# A nanobody against bacterioferritin

## The starting design

The starting design was a 118-residue nanobody (VHH) that the predictions could not seat on its target, bacterioferritin, with any confidence. All structures and binding effects described here were computed, not measured.

Target sequence: MNKEIIIKHLNKSLTGELTSIRQYFLHSTILKDSGINKLAEKMKEELDEELEHANKLAERILLLKGIPNFQDTNEISKYDGKFTKDTIRKILEDNLKLEEEGLKDYREAISVAEKERDFVSVILLEELLKNEEEHYHWIEEQIALIELIGVENYLKTQM

Starting nanobody: EVQLVESGGGLVQPGGSLRLSCAASDYPLEYANTGWYRQAPGKGREFVAAIKRDGSTIYADSVKGRFTISRDNSKNTVYLQMNSLRAEDTAVYYCAAVVFLDPLSLYWGQGTQVTVSS

Predicted structure:
Amino acid sequence: MNKEIIIKHLNKSLTGELTSIRQYFLHSTILKDSGINKLAEKMKEELDEELEHANKLAERILLLKGIPNFQDTNEISKYDGKFTKDTIRKILEDNLKLEEEGLKDYREAISVAEKERDFVSVILLEELLKNEEEHYHWIEEQIALIELIGVENYLKTQM
Amino acid sequence: EVQLVESGGGLVQPGGSLRLSCAASDYPLEYANTGWYRQAPGKGREFVAAIKRDGSTIYADSVKGRFTISRDNSKNTVYLQMNSLRAEDTAVYYCAAVVFLDPLSLYWGQGTQVTVSS
Repeated sequence: MNKEIIIKHLNKSLTGELTSIRQYFLHSTILKDSGINKLAEKMKEELDEELEHANKLAERILLLKGIPNFQDTNEISKYDGKFTKDTIRKILEDNLKLEEEGLKDYREAISVAEKERDFVSVILLEELLKNEEEHYHWIEEQIALIELIGVENYLKTQM
Repeated sequence: EVQLVESGGGLVQPGGSLRLSCAASDYPLEYANTGWYRQAPGKGREFVAAIKRDGSTIYADSVKGRFTISRDNSKNTVYLQMNSLRAEDTAVYYCAAVVFLDPLSLYWGQGTQVTVSS
């Protein structure tokens, strides 16, 4: 078992989760300030789940005698201070992109863990992948609803 | 390719009722978000009602309490029951569906005319 390559990919996913935590936190705060309370609450729930994922990844890295990387960060969604109907679409699209990148990273980590016969990491990563797919599909459904009913009517459902 | 065919439009007196149908081919509407829009002459297209894959419904304020959207999965058809019709409900009514394919796709029907007149 090559623990170093496994730890490298676990840390890549951990960096992704820490990035997601910051982005969902930002979006939850913006939405709540603007009175879009149901969507803000959902973003808070996503934040809490991403924190659980980060914890599980860090614990696994430590068990493998690696060092969890909390220093590296990726850029998050930028907010220009103007809340408009375009802001809602941008929030959802930026989160969808972030989830898509996380799914890609989890699938790659699973492939590496399988090659190295680290089946305990495979089980963990498959659990996390399933949860991230649920997040992705939920965001996709929100974007689909906006396409069908328009952003103004969508916002009414999210207050 | 998903095709949506509206039917059930016509001429009706104020206070009357009509039931519109949107039948789909080549895709089960059970797995789509489906809705109705309307467009009066010289005006933009206006949202009327939607039914999501999970069966929950959304209505524009102007029709809430008068219109009911429903879906019959066995007939692959979405209905709009329009009661207490008013002159301002006069429009071409369009069925629309968002289909969860890759990529996410929006389809429109050709429309059916509803005219509310004495």

Residues are numbered sequentially along each chain, not by an antibody scheme. Each mutant was built on and compared with the template, meaning the best design up to that point.

## CDR1 and the end of CDR3

N33K, in CDR1, was expected to weaken the complex. Neither the asparagine nor the longer, positively charged lysine gave a reliable pose, so no contact could explain the loss.

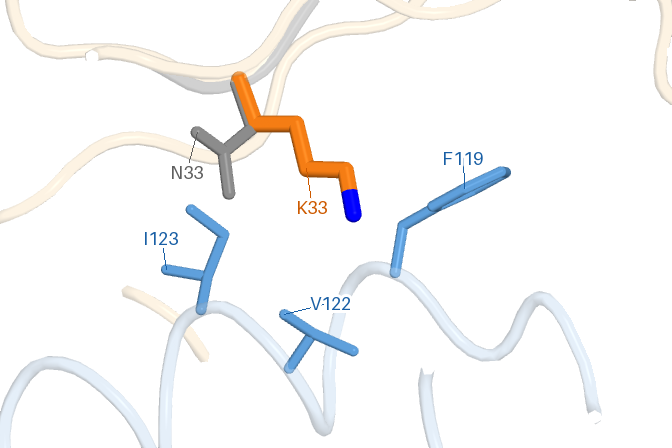
N33K near target F119, V122 and I123, with the old binder laid onto the new pose, the old side chain gray, the new one orange and target residues blue. Only one of the repeated predictions is pictured each time, with dashes for its possible hydrogen bonds; some don't hold up in repeat predictions, and the text doesn't count them.

For L106I, in CDR3, predicted binding went down. The replacement moved the side chain's branch closer to the backbone, but the placement remained too uncertain to interpret.

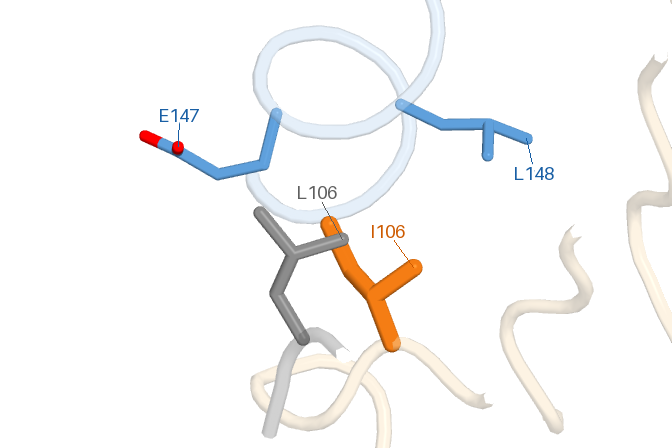
L106I with target E147 and L148.

## CDR2 and the middle of CDR3

Our model suggested that S56A in CDR2 with D102E in CDR3 enhanced recognition of the target. A credible pose emerged, although A56 made no lasting contact and E102 lay near the like-charged target E100. These contacts did not explain the gain, and neither replacement could be credited alone. The double mutant became the template.

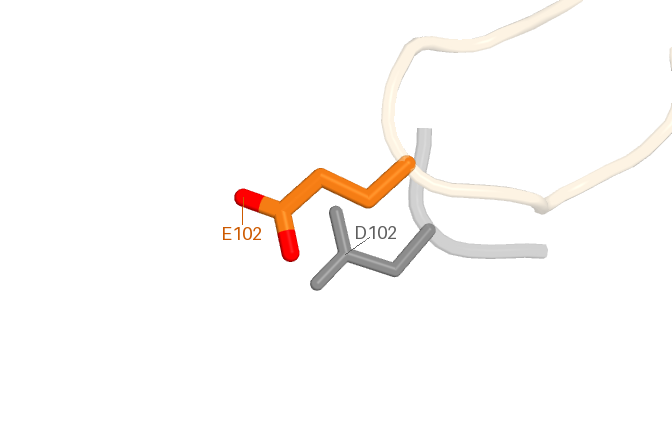
D102E, with no target residue close enough to draw.

With F100Y, in CDR3, engagement with the target likely faded. The phenylalanine had rested against target E140, E141 and A144. Tyrosine kept those contacts and added a hydrogen bond to E141, which may not have repaid the cost of taking its hydroxyl out of water.

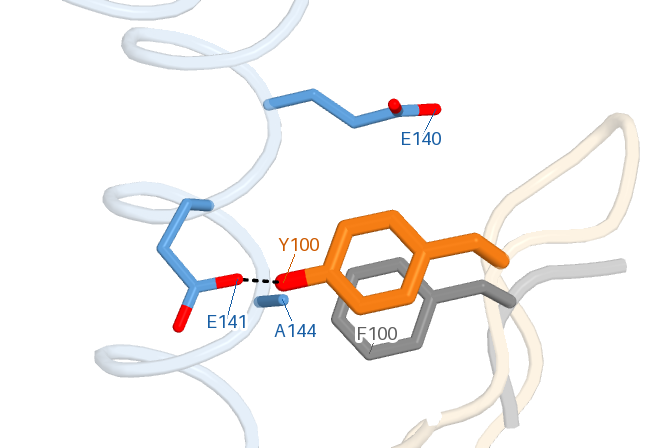
F100Y with target E140, E141 and A144.

## CDR1 and the flanks of CDR3

The N33L mutant was predicted to engage the target far more strongly than the template did. Asparagine had only grazed target E141, A144, L145 and L148, whereas leucine packed against E141, A144 and L145. A nonpolar side chain probably suited this largely hydrophobic stretch of helix better than an amide. N33L was carried forward.

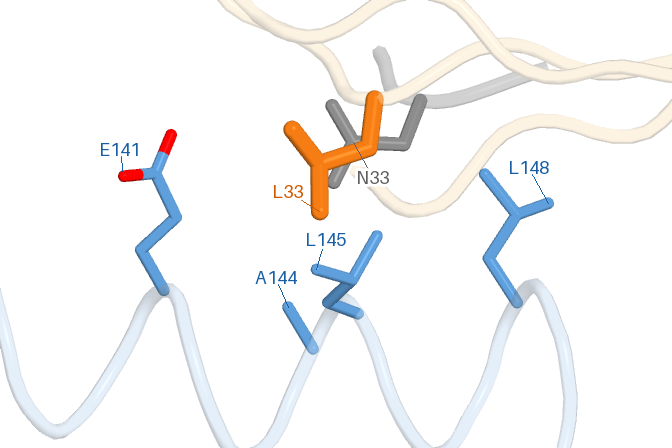
N33L with target E141, A144, L145 and L148.

Against the template, V99L with S105K, both in CDR3, likely won on binding. Neither position held a stable target contact before or after. An effect on loop shape, or added positive charge near an acidic surface, was possible but unproven. Both replacements joined the template.

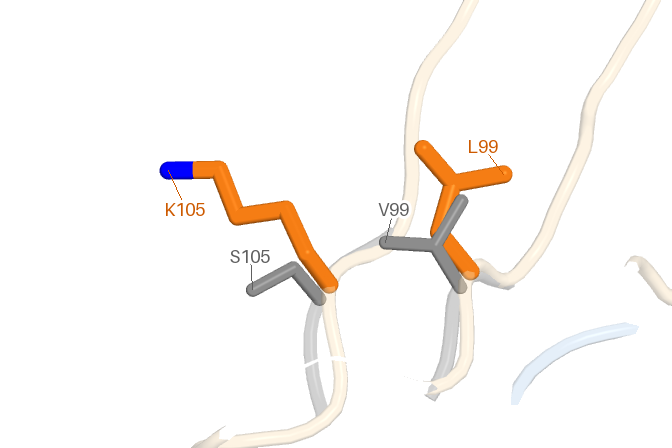
V99L and S105K, with no target residue within drawing range.

L106I, tried again on this template, was expected to weaken the complex. Leucine had brushed target E147 and L148. Isoleucine sat more firmly on L148, but binder L104 lost its packing on target E140, so a local gain may have come at a neighbor's expense.

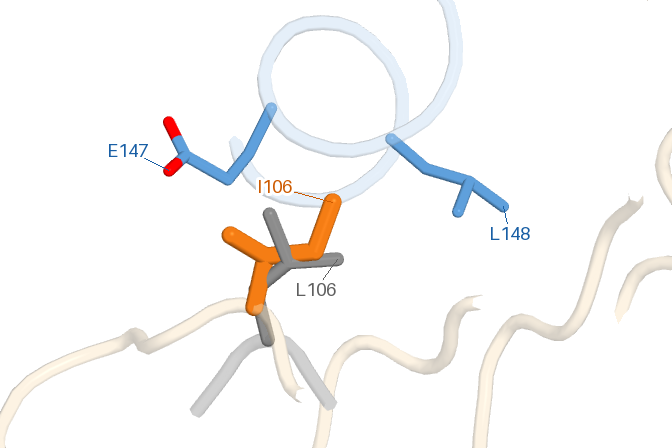
L106I beside target E147 and L148.

For A97Y with F100W, both in CDR3, predicted binding fell sharply. Tryptophan kept the phenylalanine's contacts with target E140, E141 and A144, while Y97 lost the alanine's light touch on target L148. Binder V98 came off target E147, and binder L104 off E140. New contacts, a salt bridge from binder D61 to target K156 and packing of binder L106 on L148, did not compensate. The added bulk may have distorted the loop, though neither replacement was tested alone.

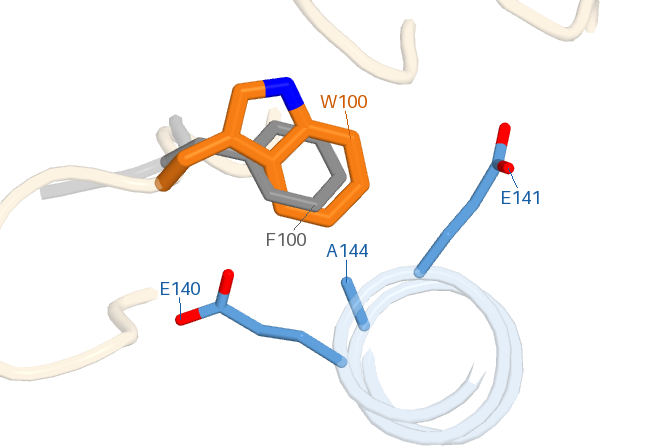
F100W with target E140, E141 and A144.

## CDR1 and the CDR2 salt bridge

Our model suggested that L33T severely hindered recognition. Leucine had covered target A144 and L145, while the shorter, polar threonine lay on L145 and L148. Binder R53 traded its salt bridge with target E141 for one with E140, gaining a backbone hydrogen bond to E141. Binder F100 moved from E140 and E141 onto target H137. Leucine thus seemed to help hold the surrounding contacts in register.

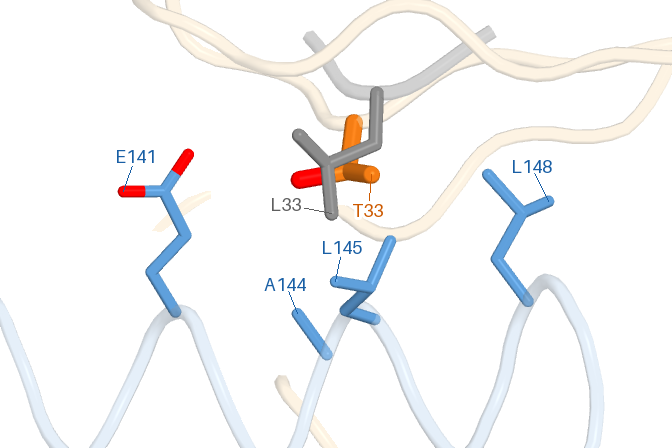
L33T with target E141, A144, L145 and L148.

With R53Y in CDR2 and V98F in CDR3, engagement likely faded steeply, and no dependable pose remained. Arginine had formed the salt bridge to target E141, and valine had nestled against target A144, E147 and L148. Losing the charge, crowding the valine's site or both could have been responsible.

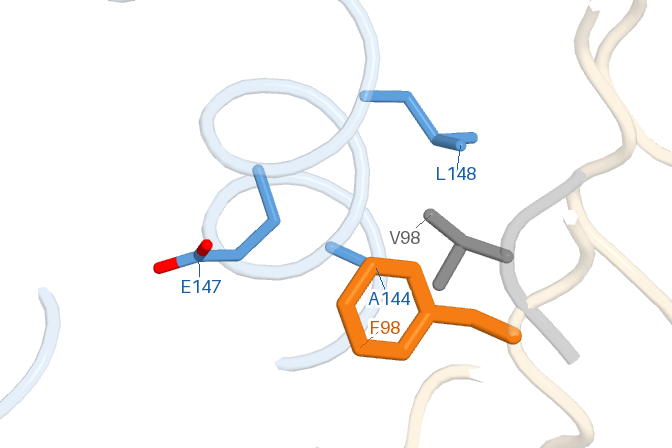
V98F with target A144, E147 and L148.

The mutant carrying T34V in CDR1 and R53D in CDR2 was predicted to engage the target less strongly than the template did. Position 34 only skimmed target L148 either way. Aspartate put a negative charge beside target E141 in place of the salt bridge, and binder L104 lost its packing on target E140. Repulsion was a plausible cause, although R53D was not isolated.

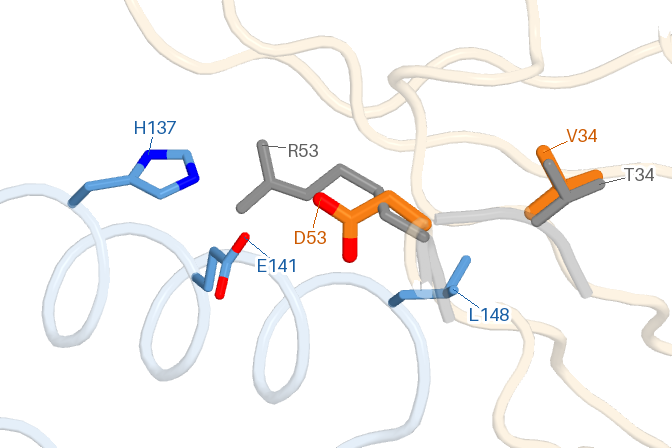
R53D and T34V with target H137, E141 and L148.

## CDR3 along the target helix

Against the template, F100Y with L104F likely lost on binding. F100 had packed on target E140, E141 and A144, and L104 on E140 and A144. In the mutant, Y100 merely grazed target H137 and F104 shifted to target I143. Binder P103 and L106 gained packing on target E140 and L148, respectively, and the bridge from binder D61 to target K156 formed, but these apparently could not replace the original fit.

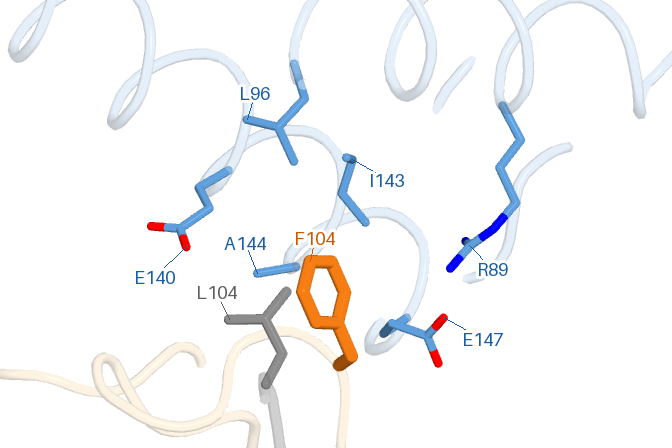
L104F with nearby target residues, including E140, I143, A144 and E147.

L104G was expected to weaken the complex. Without a side chain, the position lost target E140 and A144, and binder F100 left E140, E141 and A144 for target H137. Binder P103 moved onto E140, and binder D61 again paired with target K156. The leucine probably both covered the helix and braced F100, and glycine may also have loosened the loop.

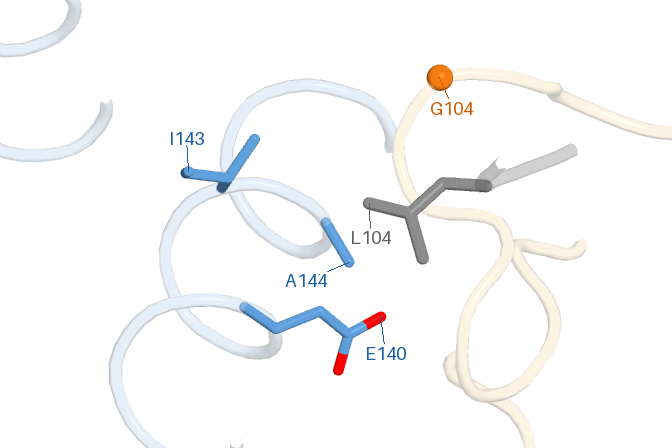
L104G with target E140, I143 and A144.

## The hydrophobic edge of CDR2

For I58Q, predicted binding dropped steeply. Isoleucine had packed against target L145, I149 and T157, whereas glutamine made only glancing contact with I149, N153 and T157. A polar amide seemed a poor match for this mostly nonpolar patch, even with the salt bridge from binder D61 to target K156 present.

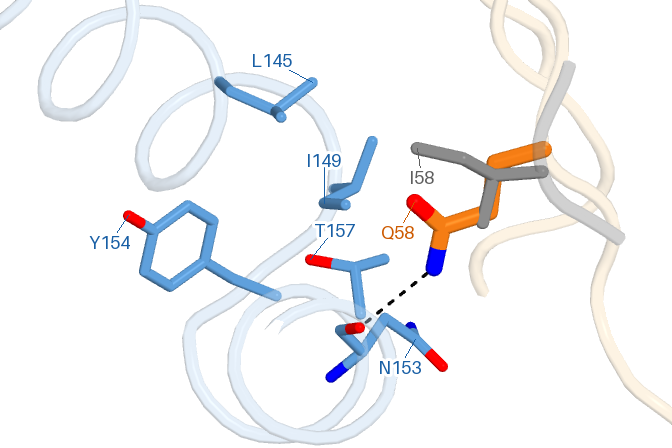
I58Q with target L145, I149, N153, Y154 and T157.

## CDR3 and CDR1 around target L148

Our model suggested that L106D greatly hindered recognition, and the binder could no longer be placed reliably. Although leucine had touched target E147 and L148 only lightly, a carboxylate would be ill suited to either an acidic or a hydrophobic neighbor. Together with L106I, this suggested that leucine's shape mattered as well as its lack of charge.

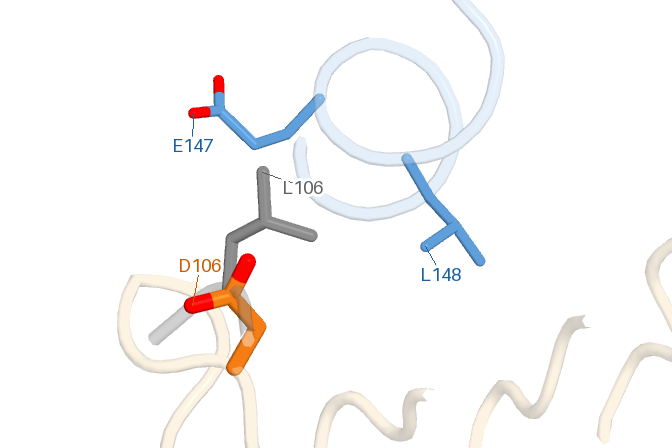
L106D with target E147 and L148.

With L99A and E102D, both in CDR3, engagement likely remained about steady, and the template was kept. Neither position had a persistent target contact before or after. Both appeared to tolerate shorter side chains, though opposing effects could have cancelled.

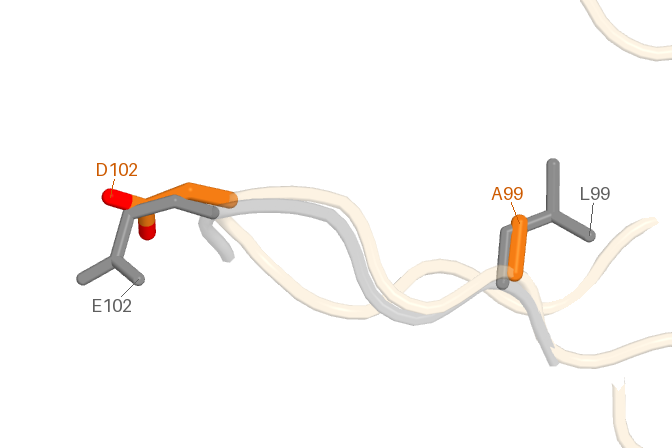
L99A and E102D, with no target residue near enough to show.

The mutant carrying L33M and G35I, both in CDR1, was predicted to engage the target far less strongly than the template did, and its pose became uncertain. L33 had packed on target A144 and L145, and G35 had just reached target L148. Isoleucine may not have fitted in the glycine's space, or flexible methionine may have packed less well. The pair could not be separated.

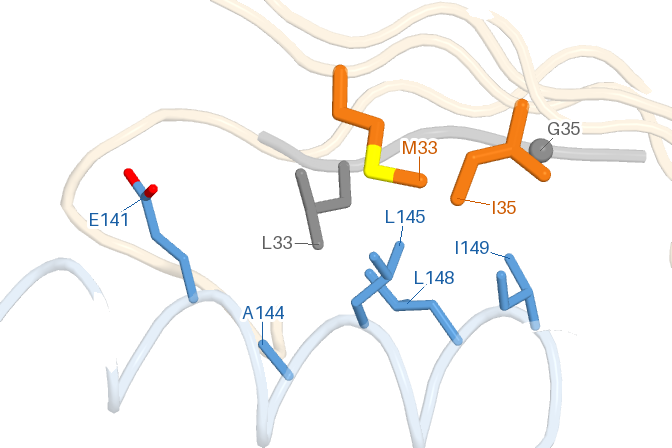
L33M and G35I with target E141, A144, L145, L148 and I149.

## The assembled interface

The best design carried N33L, S56A, V99L, D102E and S105K. It had a confidently modelled interface and was predicted to bind far better than the start.

Final nanobody: EVQLVESGGGLVQPGGSLRLSCAASDYPLEYALTGWYRQAPGKGREFVAAIKRDGATIYADSVKGRFTISRDNSKNTVYLQMNSLRAEDTAVYYCAAVLFLEPLKLYWGQGTQVTVSS

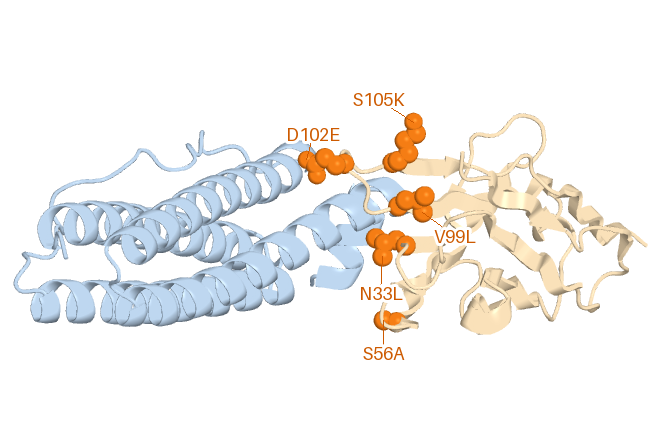
The whole final complex, with the target pale blue, the binder pale orange and side chains that differ from the start as orange spheres.

The predictions favored nonpolar cover of the target's helical surface from E140 to I149. Binder L33 lay on A144 and L145, and I58 on L145, I149 and T157. From CDR3, compact V98 met target A144, E147 and L148, while F100 and L104 shared E140 and A144. Positively charged binder R53 paired with target E141. Two framework residues, never varied, completed the site: Y37 packed on target L148 and hydrogen-bonded to its backbone, and F47 rested on target I149 and N153.

The modelled preference was for leucine at binder positions 33, 104 and 106, isoleucine at 58, phenylalanine at 100 and, less certainly, arginine at 53. The predictions argued against polar side chains at 33 and 58, acids facing target E141 or E147, and removing the side chain at 104. Extra bulk at 35, 97, 98, 100 or 104 also accompanied predicted losses, mostly in paired replacements. An added hydrogen bond or peripheral salt bridge was no assurance of better predicted binding, especially when the central packing slipped.